Client: How does a small binder grip a helical surface where greasy side chains lie among charged and polar ones? My target is a spore coat protein from an Oscillospiraceae bacterium.

Target: MTLTQKEKSLLKDMKDAEKLCIQKYKNASDCAIDPQLKNLFSELSMAEQQHLSIFEKMEKGTVEQPQSGDGNQPEFTATYGKENTKDKQNDAFLCSDLLAAEKHASHLYDTCVFEFTDVNARQAINTIQKQEQNHGKSIYDYMNVNNMYS

Starting 64-residue minibinder: SYAIKAAKELLDQFKKILEIPKNEPEKADPKIEFVLSMLEFLIEDYPQFAEEAKEVYEELKKLQ

The two are predicted to dock like this:
């Protein structure tokens, strides 16, 4: 696949966005108190690394489709009740920051998908965006089970 | 430019942690360790914000 200058610029934007998300998830995993949340952020960091690899290959002219992560739907048990403890506040802050990051990444990818010529590139970007929505759902579910929305 | 915009917004969010009054600690309970680690990343990967990020880093370090 041969890339236009605009496509090269958008790939740089998508790669830089993934690098930021990878770092946020790595640091958030280290700083989270609840082991379930540490594990979630670690897994999501690895998922974002796969996205970066796909964009790097795309820059080189190769379109790899994202792997389907079927059947890996985390089920959370409540660690926090209704009391606004210090640990709960820490983990809620991390969740809110990463949920915002997932929304921002999804917006970028929705914009980018309209700008590529290659149909396989469009499909890969679209699938990555769907995976970002699934990441957001996992964070949402964790927050909901842990009384972080009230 | 998207990533630069997102990094700037993140830095501005971290500055607000410094502005929270000490007499309201429940409102100012972000995980300082996470913020410091993200500032280290911004200093390294976003040289256009490095001086600003270093200033915020040093001020937050005083709260540990």
């Amino acid at each position: 696949m041969t890339l236009t200058q605009k496509e090269k610029s958008l790939l740089k934007d998508m790669k830089d966005a993934e690098k930021l998300c990878i770092q946020k998830y790595k640091n958030a995993s280290d700083c989270a108190i609840d082991p379930q949340l540490k594990n979630l952020f670690s897994e999501l960091s690895m998922a974002e690394q796969q996205h970066l690899s796909i964009f790097e290959k795309m820059e080189k002219g190769t379109v790899e489709q994202p792997q389907s992560g079927d059947g890996n739907q985390p089920e959370f048990t409540a660690t926090y009740g209704k009391e606004n403890t210090k640990d709960k506040q820490n983990d809620a802050f991390l969740c809110s920051d990463l949920l915002a990051a997932e929304k921002h990444a999804s917006h970028l990818y929705d914009t980018c998908v309209f700008e590529f010529t290659d149909v396989n590139a469009r499909q890969a970007i679209n699938t990555i965006q769907k995976q970002e929505q699934n990441h957001g759902k996992s964070i949402y579910d964790y927050m909901n089970v842990n009384n972080m929305y009230s | 430019s998207y990533a630069i915009k997102a990094a700037k917004e993140l830095l501005d969010q971290f500055k607000k942690i410094l502005e929270i009054p000490k007499n309201e600690p429940e409102k100012a309970d972000p995980k300082i360790e996470f913020v410091l680690s993200m500032l280290e990343f911004l200093i390294e990967d976003y040289p256009q914000f490095a001086e600003e990020a270093k200033e915020v880093y040093e001020e937050l370090k005083k709260l540990q």

Consultant: It has to cover nonpolar patches without stranding polar groups away from water. Here the binder's first helix lies against the target's Asp16, Ala17, Lys24, His104 and Leu108, while its second reaches from Leu20 to Cys31 and across to Phe93, Leu94 and Asp97. However plausible they seem, these structures and binding effects are computed, not measured. Each mutant is compared with the parent, the best design so far.

Client: What happens with Y2M, S37V and F41Y together?

Consultant: The mutant ranks far lower, and no reliable pose emerges. In the parent, Tyr2 hydrogen-bonds to the target backbone at His104 and Ala105, and Ser37 to the target's Asn27. Methionine and valine cannot supply those hydroxyls, which may matter, but the three replacements share the blame.

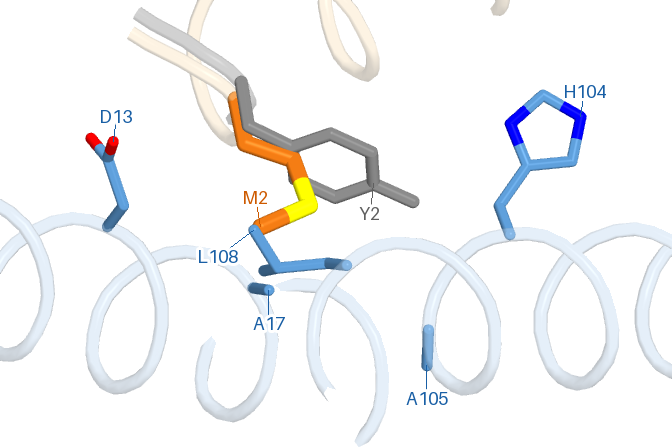
Y2M laid onto the parent's pose near target Ala17, His104 and Leu108, with the old side chain gray, the new one orange and target residues blue. In every panel, a dashed line is a polar contact in that particular model; the description keeps to bonds found in a majority of the models.

Client: And F41Y alone?

Consultant: It is predicted to be neutral. Either ring on the second helix rests against the target's Leu20 and Gln23. That points suspicion at the other two replacements in the triple, or at their combination. Phe41 stays.

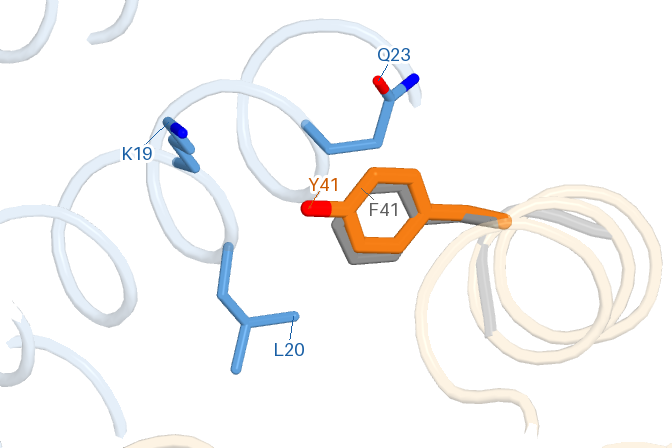
F41Y beside target Leu20 and Gln23.

Client: What about L10I, in the first helix?

Consultant: It comes out behind in the prediction. Leu10 leans on the target's Lys24, whereas isoleucine makes no lasting contact. Branching nearer the backbone probably leaves it poorly shaped to reach that lysine.

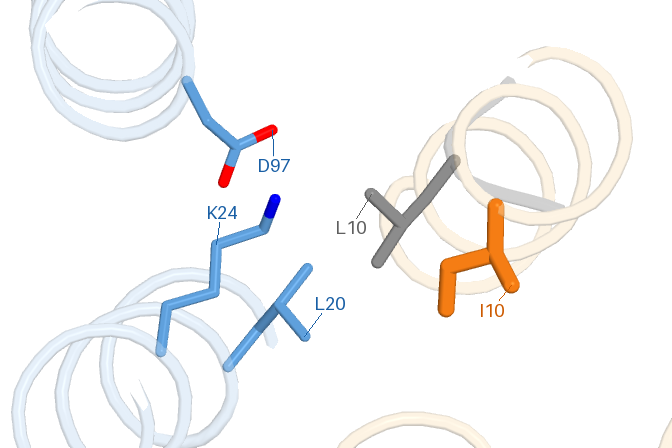
L10I near target Leu20, Lys24 and Asp97.

Client: How does A7S fare, in the same helix?

Consultant: It ranks level with the parent. Ala7 has no regular target partner, and serine only grazes the target's Leu20. The binder's Val35 also loses contact with the target's Phe93, at no evident cost.

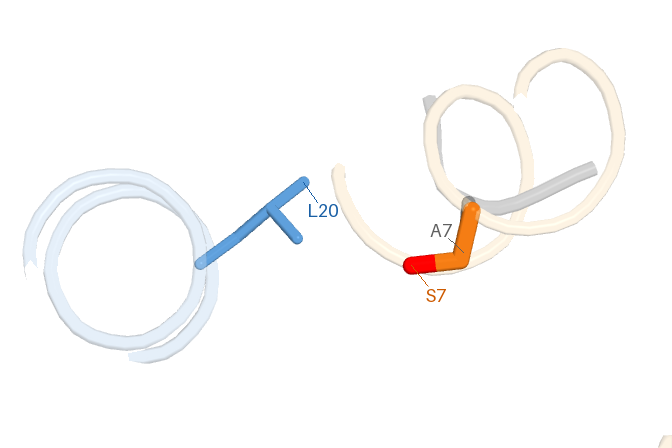
A7S near target Leu20.

Client: And F34Y, in the second helix?

Consultant: It is predicted to be beneficial and becomes the parent. Phe34 sits among the target's Asn27, Ala28, Cys31, Phe93, Leu94 and Asp97. Tyrosine keeps that setting and adds a hydrogen bond to Asp97. The likely advantage is a polar partner for the carboxylate while the ring still covers the nonpolar surface.

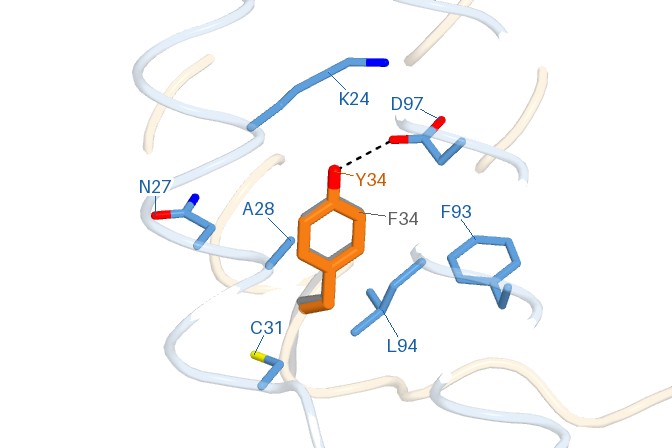
F34Y among target Asn27, Ala28, Cys31, Phe93, Leu94 and Asp97.

Client: What does L10E do?

Consultant: The predicted effect is neutral, so Leu10 remains. Glutamate swaps packing for a salt bridge with the target's Lys24, but also approaches the negative Asp97. Attraction and repulsion may cancel. New hydrogen bonds from the binder's Ser1 and Tyr34, to the target's Asp13 and Lys24 respectively, bring no net gain.

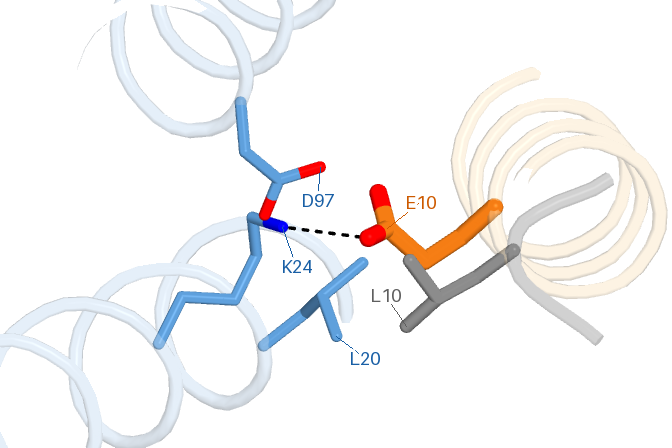
L10E near target Lys24 and Asp97.

Client: Suppose L10Y, P30L and Y46R come together?

Consultant: They rank lower. Tyr10 packs against the target's Leu20 and Lys24, hydrogen-bonding to the latter. Arg46, in a binder loop, bonds to the backbone of the target's Asp16, which Tyr46 only brushed. However, Leu30 loses the proline's contact with the target's Phe93. That loss could outweigh the additions, though no replacement is isolated.

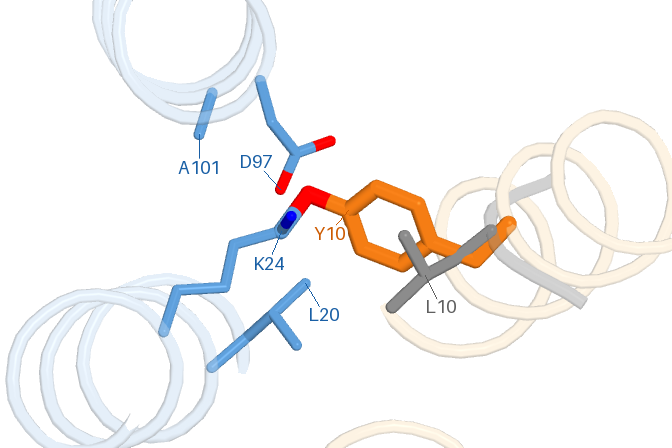
L10Y near target Leu20, Lys24 and Asp97.

Client: What of E33V, in the second helix?

Consultant: The ranking is essentially unchanged, and Glu33 stays. Both side chains lie against the target's Cys31, so the contact apparently needs no charge.

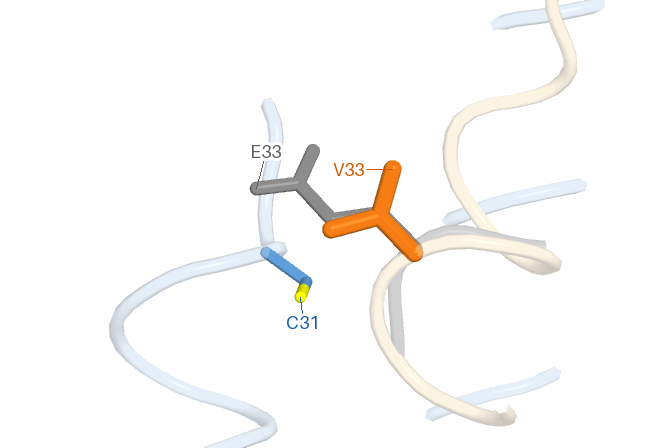
E33V beside target Cys31.

Client: And V35S, two residues along?

Consultant: It comes out far ahead in the prediction and is the new parent. Valine packs against the target's Phe93, while serine scarcely reaches it, and the binder's Pro30 gains contact with the target's Gln89. Removing bulk may let the helix settle more favorably, although these contacts hardly explain so large a gain.

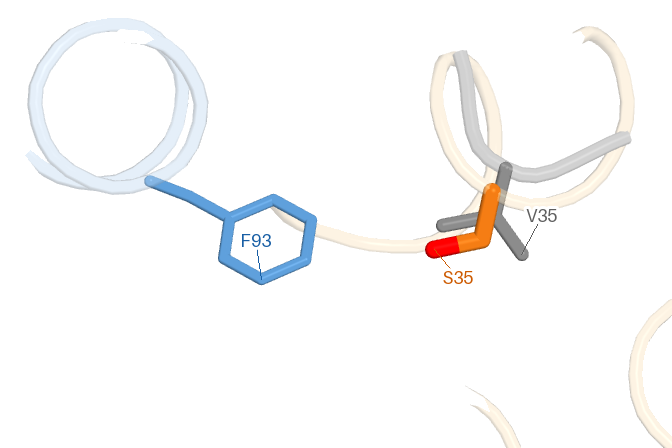
V35S beside target Phe93.

Client: How about Y2R, near the binder's amino terminus?

Consultant: It is predicted to be neutral. Tyrosine's contacts with the target's Ala17, His104 and Ala105 give way to packing and a hydrogen bond with His107, while Leu108 remains a partner. The binder's Glu9 also bonds to the target's His104. One arrangement seems to substitute for the other, and Tyr2 is retained.

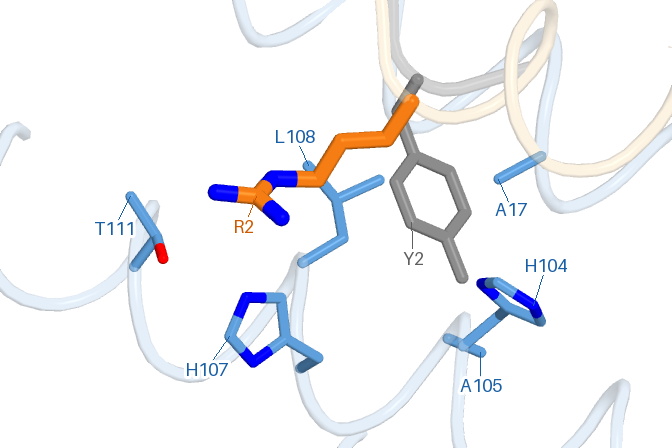
Y2R near target Ala17, His104, His107 and Leu108.

Client: What does A3N do next door?

Consultant: It is predicted to be deleterious. Alanine touches the target's Asp16; asparagine adds Ala17 and a hydrogen bond to the backbone of Asp13. The extra contacts don't explain a loss, but fitting a larger amide there and stripping its water may cost more than they return.

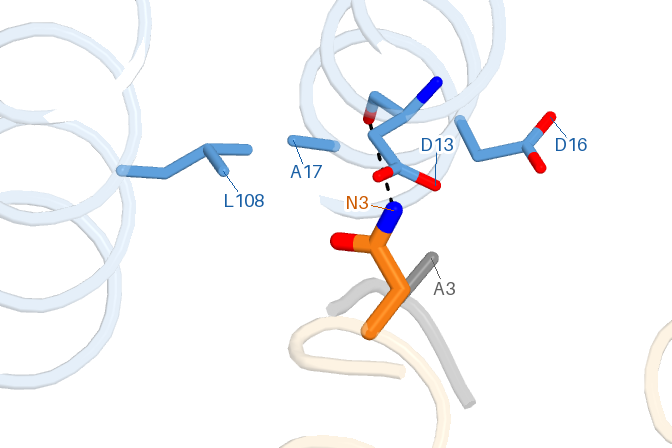
A3N near target Asp13, Asp16 and Ala17.

Client: And A3H with Y34L and F41Y?

Consultant: That mutant falls far behind in the prediction, with no dependable binding pose. Histidine enlarges the binder's small side chain facing the target's Asp16, and leucine removes the ring and hydroxyl that engage the target's Phe93 and Asp97. F41Y was neutral on an earlier parent, so the other two are likelier causes.

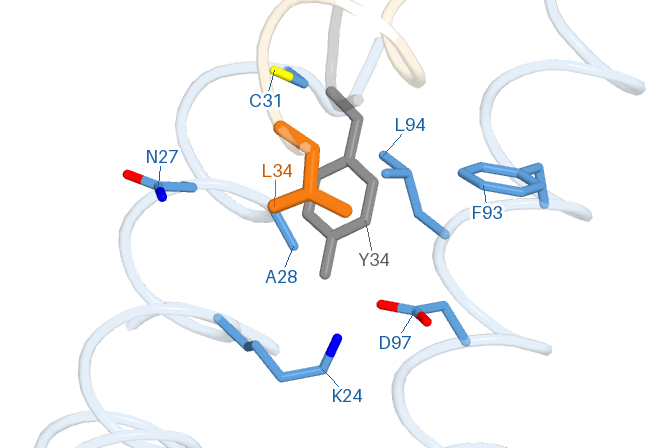
Y34L near target Asn27, Cys31, Phe93 and Asp97.

Client: What about Y34V by itself?

Consultant: It is predicted to destabilize the complex severely, and again no convincing pose is found. Valine can neither span the target surface from Asn27 to Leu94 nor hydrogen-bond to Asp97. Since phenylalanine supports a pose without that bond, the large ring appears to be the main requirement.

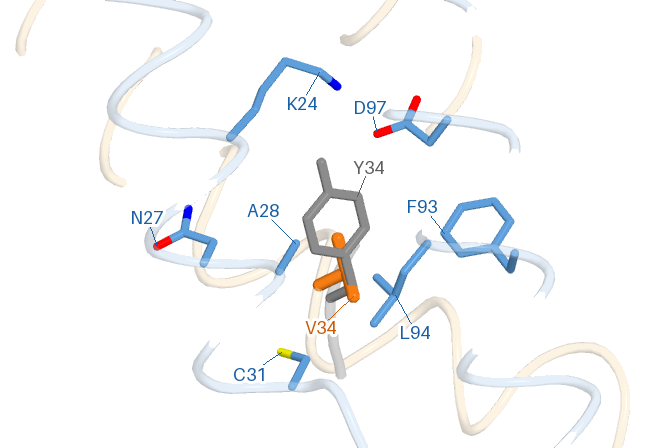
Y34V near target Asn27, Phe93, Leu94 and Asp97.

Client: How do D29A, L39S and L42I fare, all in the second helix?

Consultant: Together they rank higher, and all three pass into the parent. Ala29, like the aspartate, only skims the target's Lys86. Binder positions 39 and 42 have no persistent target contact before or after, and Phe41 loses the target's Leu20. The contacts leave the gain unexplained; altered packing within the binder is possible, but no single replacement earns the credit.

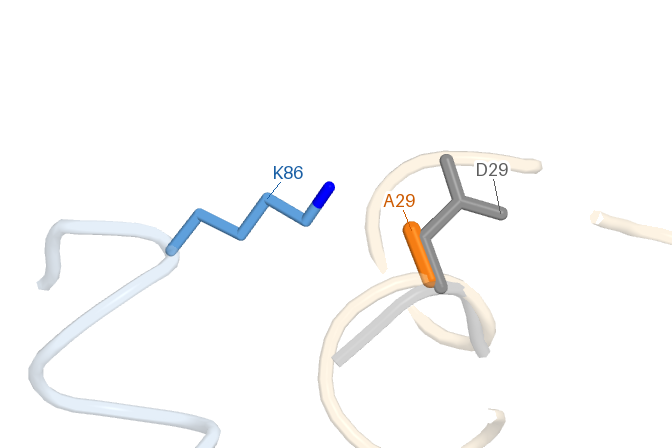
D29A near target Lys86.

Client: And P30I, early in that helix?

Consultant: It ranks far lower. Pro30 now nestles against the target's Lys86, Gln89 and Asn90, and isoleucine keeps only the last two. The binder's Glu26 picks up Lys86 and its Met38 picks up the target's Gln23, without rescuing the result. Proline's compact ring and restricted backbone may hold this end of the helix in place.

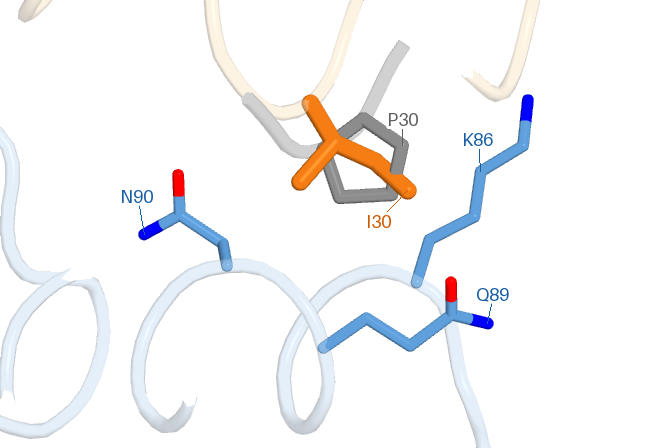
P30I beside target Lys86, Gln89 and Asn90.

Client: What happens with F41L?

Consultant: The prediction is a draw, so Phe41 stays. Leucine preserves the contact with the target's Gln23, suggesting that this binder position needs no aromatic ring.

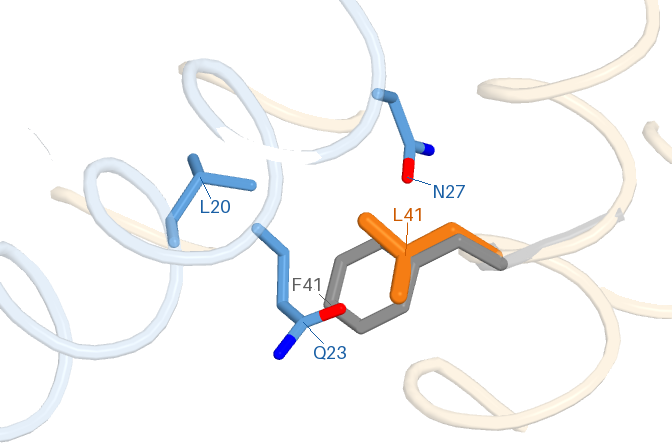
F41L near target Leu20, Gln23 and Asn27.

Client: And E33S?

Consultant: It is predicted to be neutral and is not adopted. Glutamate packs against the target's Cys31, whereas serine just brushes Cys31 and Asn90. The binder's Gln13 gains the target's Phe93, and its Leu10 loses the target's Lys24. As with valine, position 33 looks tolerant.

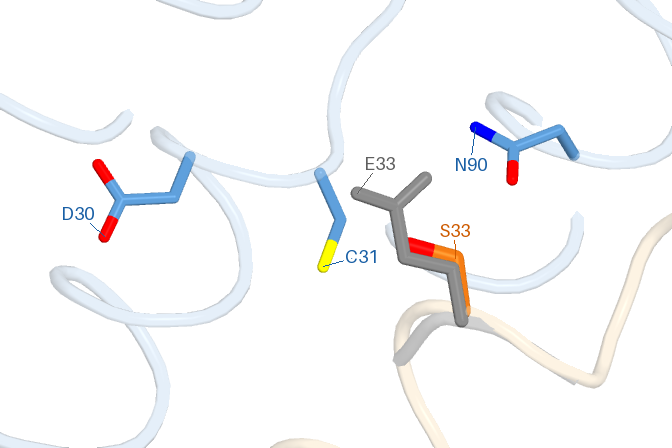
E33S near target Asp30, Cys31 and Asn90.

Client: What about A3M, A6I and E9D in the first helix?

Consultant: The combination is predicted to be strongly deleterious. Met3 spreads beyond the target's Asp16 onto Asp13, Ala17 and Leu20. Ile6 meets the target's His104 where alanine grazed Leu20, and Asp9 loses glutamate's faint touch on His104.

Elsewhere, the binder's Met38 and Phe41 gain the target's Gln23 and Leu20 respectively, but Tyr2 loses Ala17 and His104, and Pro30 loses Lys86. Added bulk may shift the binder out of position, though the replacements cannot be separated.

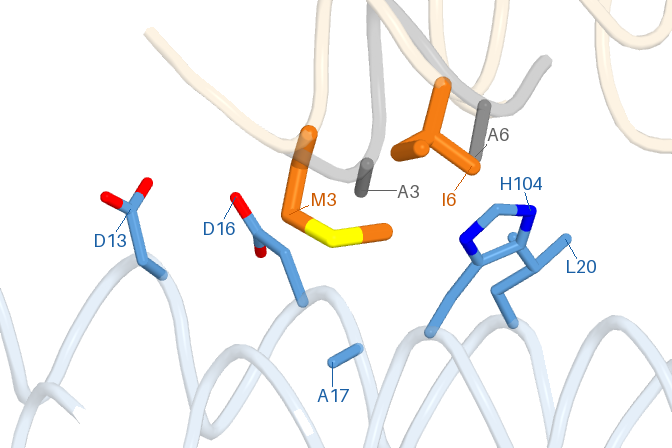
A3M and A6I near target Asp13, Asp16, Ala17, Leu20 and His104.

Client: And K5R, also in the first helix?

Consultant: It ranks about the same and is left out. Neither side chain makes sustained contact with the target, and the positive charge is preserved.

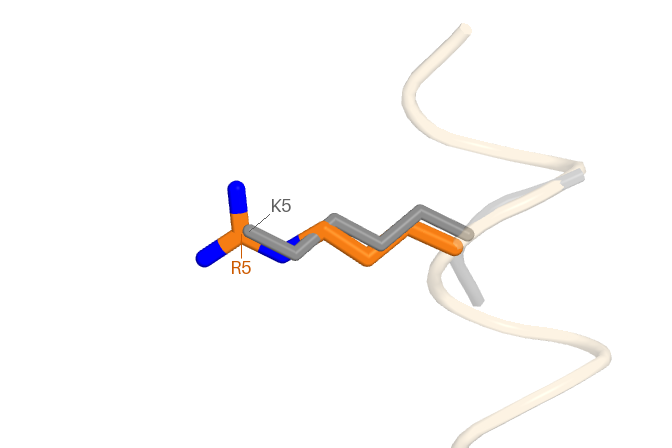
K5R, with no target residue close enough to be drawn.

Client: Which design is best overall?

Consultant: The one carrying D29A, F34Y, V35S, L39S and L42I. It ranks far higher than the start, and its interface is predicted with confidence.

Final design: SYAIKAAKELLDQFKKILEIPKNEPEKAAPKIEYSLSMSEFIIEDYPQFAEEAKEVYEELKKLQ

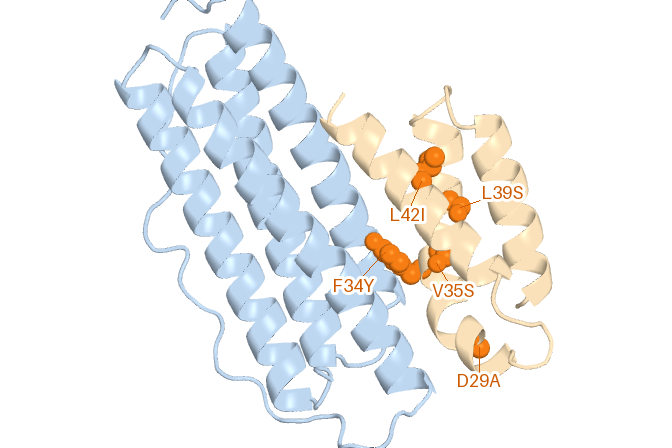
The final complex, with the target pale blue, the binder pale orange and side chains that differ from the start as orange spheres.

Client: So what does this target want from a binder?

Consultant: The predictions favor a large aromatic side chain at binder position 34, preferably tyrosine, to fill the space between the target's Asn27, Cys31, Phe93 and Leu94 and hydrogen-bond to Asp97. Nearby, they favor proline at 30, against the target's Lys86, Gln89 and Asn90, and serine over valine at 35. The binder's Lys31 touches the target's Phe93, Ser37 bonds to Asn27, and Met38 covers Lys24 and Asn27, though none is varied alone.

On the first helix, they favor a small alanine at 3, facing the target's Asp16. Tyrosine or arginine serves at 2, beside the target's Leu108, and leucine or glutamate at 10, reaching its Lys24. Binder positions 5, 7, 33 and 41 tolerate the single replacements tried, while Ala29, Ser39 and Ile42 are supported only as a set.

The predictions argue against losing the ring at 34, enlarging position 3, or placing isoleucine at 10 or 30. At this site they seem to reward a good fit more than additional contacts.